User: Which surface of the Gcp-like domain-containing protein does this 64-residue minibinder cover?

Target: MIFIINTATQGATSVALIKGDSFYKKTVAGKESGKILVLLDNLLKKVKAKKEDLTGVVVVSGPGPFTSVRQGVVVANALARLLNIPIIGVRAEEFNLDKKSVADYEAKLKKVKAGKIVLPFYDREPNITKPKVSI

Starting binder: SEEEDPLDLMIKIMKIFIEGFENGIDYEEVRKEYKKAIKKFKSRLSKKEIKKLKEVAEIVNELQ

Computed backbone of the complex, before any changes:
Amino acid sequence: MIFIINTATQGATSVALIKGDSFYKKTVAGKESGKILVLLDNLLKKVKAKKEDLTGVVVVSGPGPFTSVRQGVVVANALARLLNIPIIGVRAEEFNLDKKSVADYEAKLKKVKAGKIVLPFYDREPNITKPKVSI
Amino acid sequence: SEEEDPLDLMIKIMKIFIEGFENGIDYEEVRKEYKKAIKKFKSRLSKKEIKKLKEVAEIVNELQ
Repeated sequence: MIFIINTATQGATSVALIKGDSFYKKTVAGKESGKILVLLDNLLKKVKAKKEDLTGVVVVSGPGPFTSVRQGVVVANALARLLNIPIIGVRAEEFNLDKKSVADYEAKLKKVKAGKIVLPFYDREPNITKPKVSI
Repeated sequence: SEEEDPLDLMIKIMKIFIEGFENGIDYEEVRKEYKKAIKKFKSRLSKKEIKKLKEVAEIVNELQ
């Protein structure tokens, strides 16, 4: 079972839980990216699964709004490290939530060791966040 | 709070850091609270579990 995080879309936070052939999705508007772990807990409850059942994390690495992309990538890396599961990044223009794309993500996750990190992709230098002090 | 499952305890400790960071709380203040939480529950966590929690803090610092 894999967890997918997409915070690269302006004004939205999207997550998905892939259990077998079933896709369980949630999108919230605005700055709800701080709720990614709450959304995960809600999806796990819905499918009657535990965090231990996760085998991989997929995160949209960008490009996208700087703060939102960073937050999603940070949460994804932290979760994957804590659970000791692999993580992959997918560029926003290549990301799709369909059976073919998800099968590709599952295959890529099998090739990645737990402990590798995904870096955010920025197509330009960030200019809206203060270094280390503001977050 | 008290947790029966070490993984659920680790997730709750991780949430302190992630949610503080995402809500714009000062990074050093969030880091102090995170370290206090790890120390508070040290006897309920293995060395491996404590190492994972410290690695999470390092990842967040690297990516901010």

Advisor: Its first and third helices cover a mostly helical patch, where the target's hydrophobic Leu37, Val74, Ala78, Leu79, Leu82 and Leu83 lie among charged Asp41, Lys51, Glu52 and Arg81. All structures and binding outcomes here are computed, not measured.

User: Does D8P/L53V in the binder damage binding?

Advisor: It does; predicted binding suffers badly. Binder Asp8 and Leu53 only graze target Lys51 and Leu82, respectively, yet the mutant has no reliable pose. Proline may disrupt the first helix, though the two effects cannot be separated.

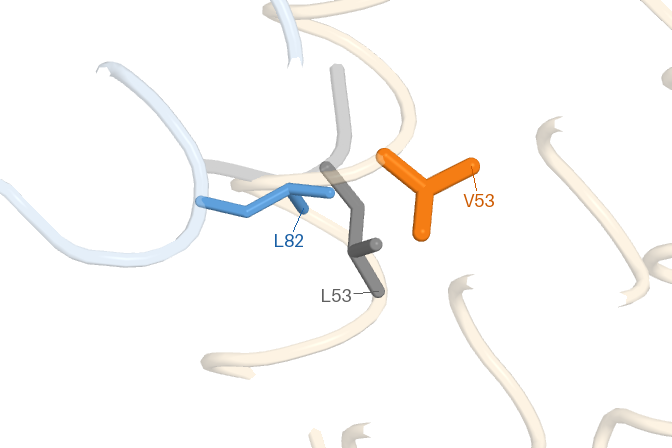
L53V beside target Leu82, with the old side chain gray, the new one orange and the target residue blue. The close-ups each come from a single predicted structure, whose polar contacts are dashed; some don't hold up in repeat predictions, and the text doesn't count them.

User: What is the expected effect of E22L/N61K?

Advisor: It is expected to enhance binding and becomes the current lead. Binder Glu22 hydrogen-bonds to the backbone of target Gly34; leucine gives that up, keeps target Gln71 and reaches Val74, plausibly a good nonpolar match. Position 61 makes no lasting contact. Elsewhere, binder Ile18 gains target Ala78, while binder Lys15 loses its salt bridge.

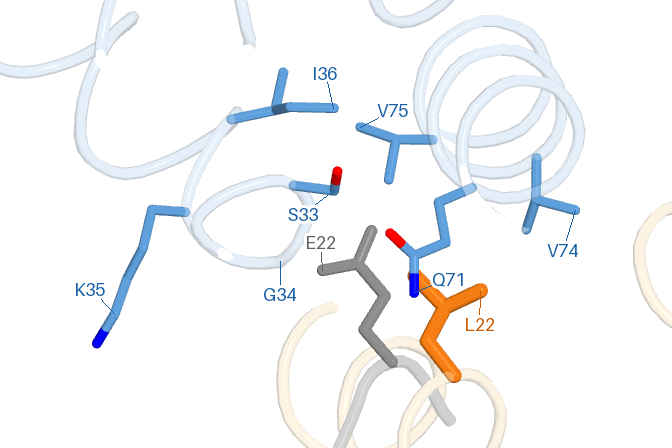
E22L near target Gly34, Gln71 and Val74.

User: Does I18F/E55W bind more tightly than the current lead?

Advisor: No, far less tightly, by prediction. Binder Ile18 rests on target Val74 and Ala78, and binder Glu55 forms a salt bridge with target Arg81. The mutant cannot be placed confidently; crowding or the lost charge could be responsible.

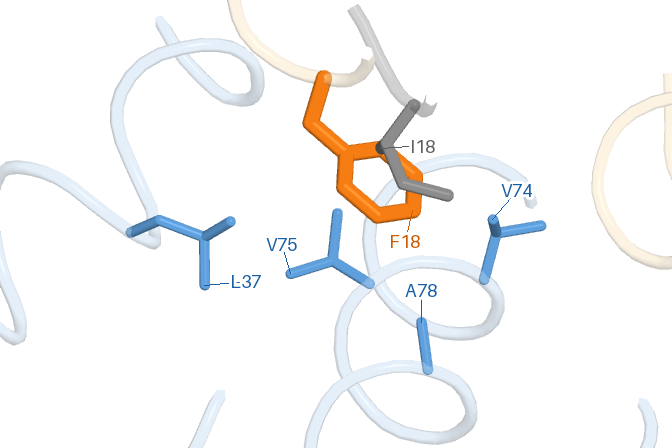
I18F near target Val74 and Ala78.

User: Should L53F/Q64I be avoided?

Advisor: Yes, modelled binding drops sharply. Binder Leu53 now sits against target Leu82, while the binder's terminal Gln64 only brushes target Arg70. A ring at 53 may fit poorly, but there is no dependable pose to check.

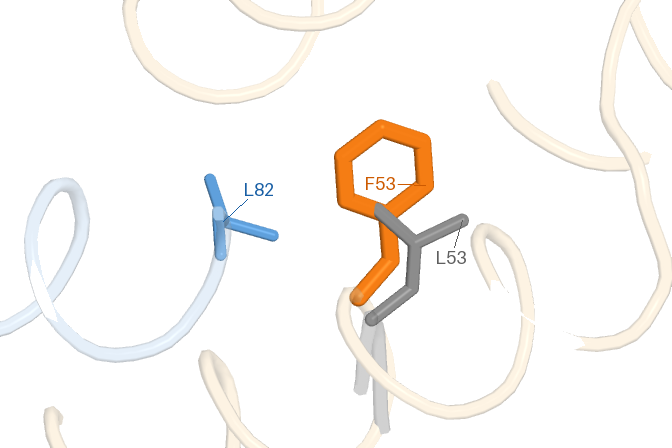
L53F beside target Leu82.

User: Assess whether L7W/I59W harms binding.

Advisor: It does, severely, in the prediction. Binder Leu7 meets target Lys51, Glu52 and Leu83, and binder Ile59 meets target Asn77, Arg81 and Ile117. No trustworthy complex emerges, perhaps because tryptophan is too bulky for one or both sites.

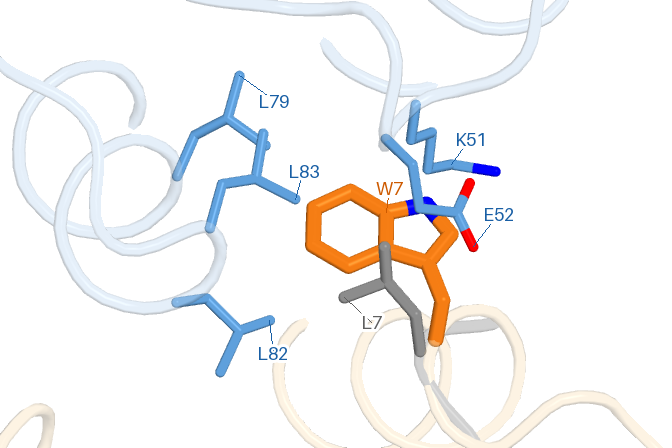
L7W, overlaid on the earlier pose, near target Lys51, Glu52 and Leu83.

User: Briefly, what should E19P/L22F/E62L do?

Advisor: It is expected to diminish binding greatly, leaving the pose uncertain. Binder Glu19 and Glu62 hardly reach the target, whereas Leu22 lies against target Gln71 and Val74. Proline within the helix and extra bulk at 22 are both suspects.

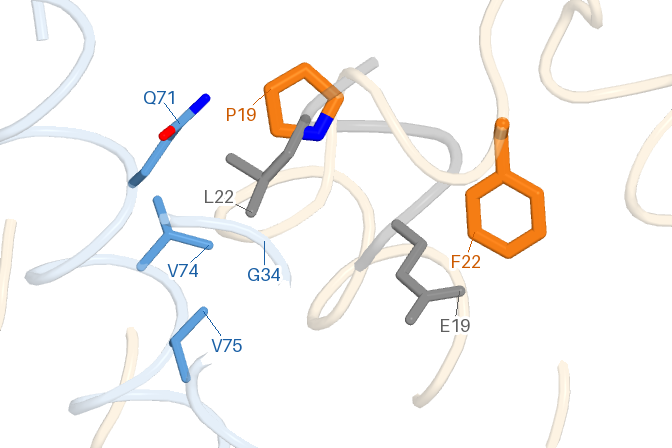
L22F and E19P, overlaid on the earlier pose, near target Gly34, Gln71 and Val74.

User: Is F21K/K52D a tighter binder than the current lead?

Advisor: No, it is predicted to be much weaker, with no settled pose. Binder Phe21 touches target Arg70, which might repel a lysine. Binder Lys52 only skims target Arg81, Leu82 and Asn84, so its contacts explain little.

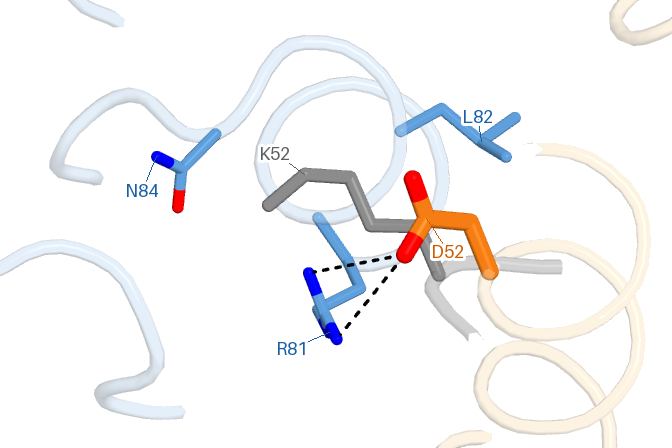
K52D near target Arg81, Leu82 and Asn84.

User: Should I avoid I11F/I59V/E62Q?

Advisor: No, it boosts predicted binding and becomes the current lead. Binder Phe11 keeps target Lys51 and Leu82 and adds Leu79 and Leu83, suggesting that the ring fills this hydrophobic patch better. Binder Val59 retains isoleucine's partners, and Gln62 settles against target Ile117. No substitution can be credited alone.

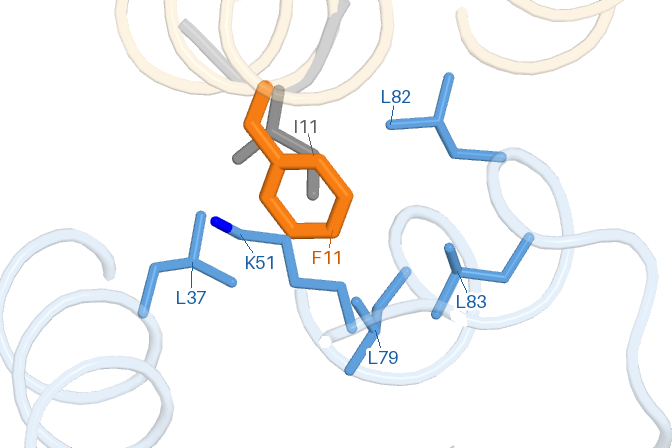
I11F among target Lys51, Leu79, Leu82 and Leu83.

User: Does K15R/L22F/V59H damage binding?

Advisor: It does; computed binding falls steeply. Binder residue 15 loses its hold on target Leu37, and binder Lys52 loses a hydrogen bond to target Asn84. Yet binder Phe22 adds target Val75 and His59 keeps valine's partners, so contacts only partly explain the fall.

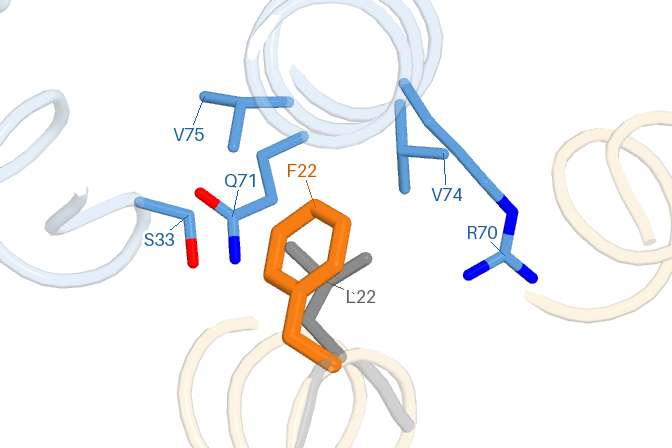
L22F near target Ser33, Gln71, Val74 and Val75.

User: What is expected of M10I/F21D/V59H?

Advisor: Much weaker predicted binding, without a credible pose. In the current lead, Met10 covers target Leu82, Phe21 covers target Arg70 and Val74, and Val59 reaches target Ile117. Disturbing these largely nonpolar contacts together may cost too much.

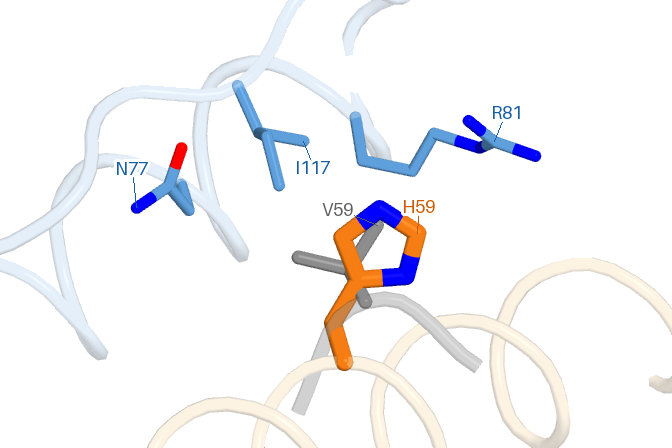
V59H near target Asn77, Arg81 and Ile117.

User: Does L7I/K52R bind more tightly than the current lead?

Advisor: Yes, more tightly as modelled, so it takes over. Binder Ile7 keeps leucine's partners. Binder Arg52 gives up the hydrogen bond to target Asn84 but lies along target Arg81, Leu82 and Asn84. That broader contact may outweigh bringing two positive arginines together.

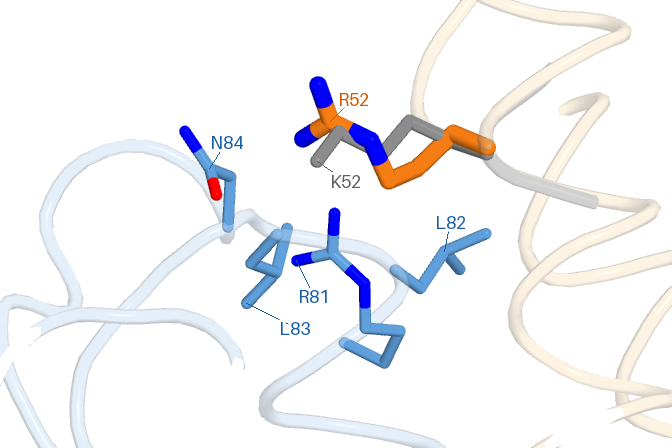
K52R near target Arg81, Leu82 and Asn84.

User: Should F11N/F21Y/E55D be avoided?

Advisor: Yes, predicted binding drops. Binder Asn11 loses target Leu79, Leu82 and Leu83, and the shorter Asp55 loses the salt bridge to target Arg81. Binder Tyr21 gains a hydrogen bond to target Arg70, apparently too little to compensate.

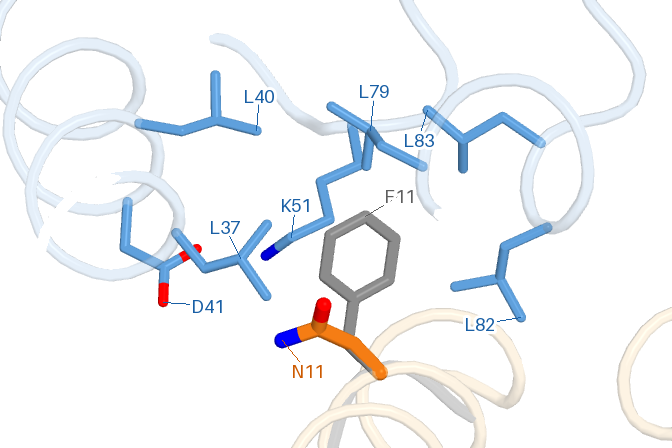
F11N among target Lys51, Leu79, Leu82 and Leu83.

User: Assess whether L53Y/V60F hurts binding.

Advisor: It does; the predicted loss is large. Binder Tyr53 keeps target Leu82, and binder Phe60 touches target Ala78 as well as Val74. However, binder Phe11 loses target Leu82 and Ile7 changes partners, suggesting that the added bulk displaces the first helix.

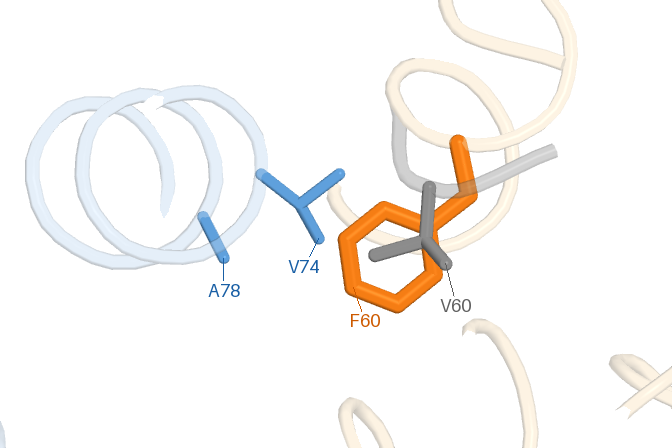
V60F beside target Val74 and Ala78.

User: What effect should D8E/E33R/K54L have?

Advisor: Essentially none is expected, so the current lead stays. Binder Glu8 preserves aspartate's salt bridge to target Lys51 and adds packing there, but approaches the target's negative Asp41. Binder positions 33 and 54 make no stable contact either way.

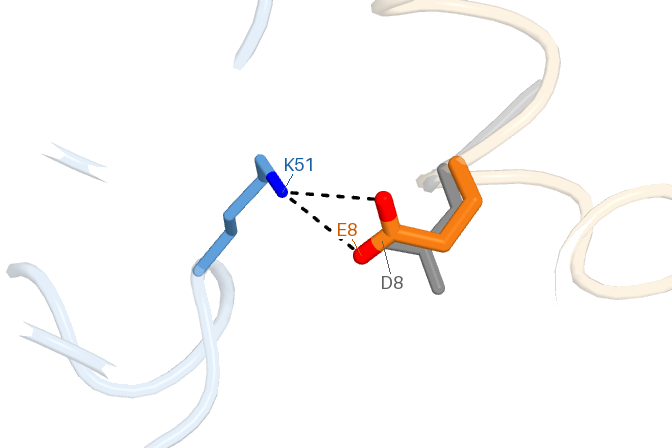
D8E beside target Lys51.

User: Does F11E/L22Y/E55Q bind more tightly than the current lead?

Advisor: No, far less tightly in the prediction. Binder Glu11 forms a salt bridge with target Lys51 but abandons the leucine patch. Binder Tyr22 loses target Ser33 and Val74, and binder Gln55 trades the salt bridge with target Arg81 for a hydrogen bond. The new polar contacts seem poor replacements.

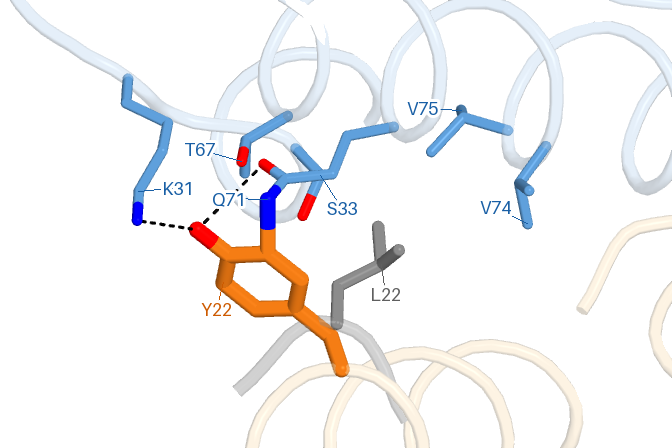
L22Y near target Ser33, Gln71 and Val74.

User: Should E2P/K35L/K51Q be avoided?

Advisor: No, it improves predicted binding and becomes the current lead. These binder positions, in the opening loop, second helix and third helix, have no consistent target contact before or after, so contacts do not explain the gain.

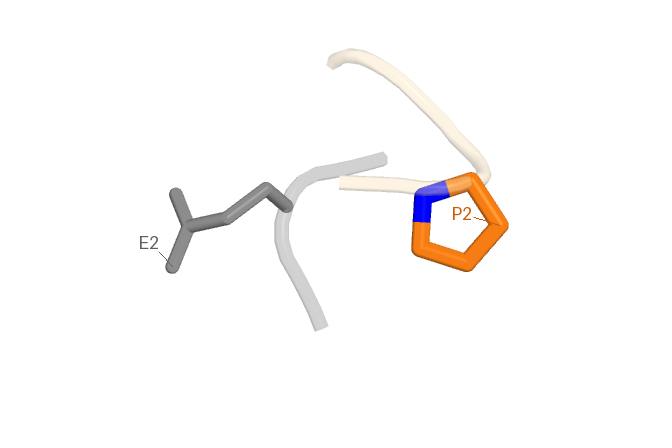
E2P, with the old binder overlaid on the new pose and no target residue close enough to draw.

User: Which design is best overall?

Advisor: That last mutant, predicted to bind far better than the start, with a confidently modelled interface. It carries E2P/L7I/I11F/E22L/K35L/K51Q/K52R/I59V/N61K/E62Q.

Final binder: SPEEDPIDLMFKIMKIFIEGFLNGIDYEEVRKEYLKAIKKFKSRLSKKEIQRLKEVAEVVKQLQ

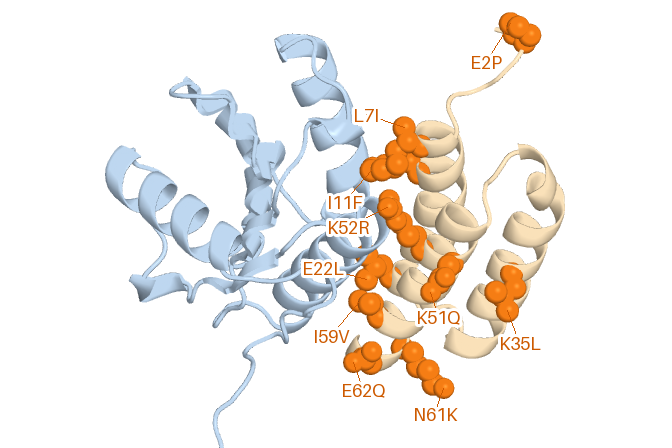
The final complex, with the target pale blue, the binder pale orange and side chains that differ from the start as orange spheres.

User: What does this target want from a binder?

Advisor: The predictions favor a hydrophobic face on the first helix. Binder Ile7, Met10, Phe11 and Met14 cover the target's leucines, while binder Ile18, Phe21 and Leu22 cover target Ala78 and Val74. On the third helix, they favor aliphatic side chains at 53, 56, 59 and 63, with Arg52 and Gln62 at the edges. Binder Asp8, Lys15 and Glu55 supply opposite charges to target Lys51, Asp41 and Arg81, respectively.

They disfavor mutants with proline inside the first helix, polar residues at 11, charges at 21, replacements for Glu55, or aromatic rings at 7, 18, 22, 53, 59 or 60. Because every mutant combines substitutions, these preferences for individual positions remain inferences.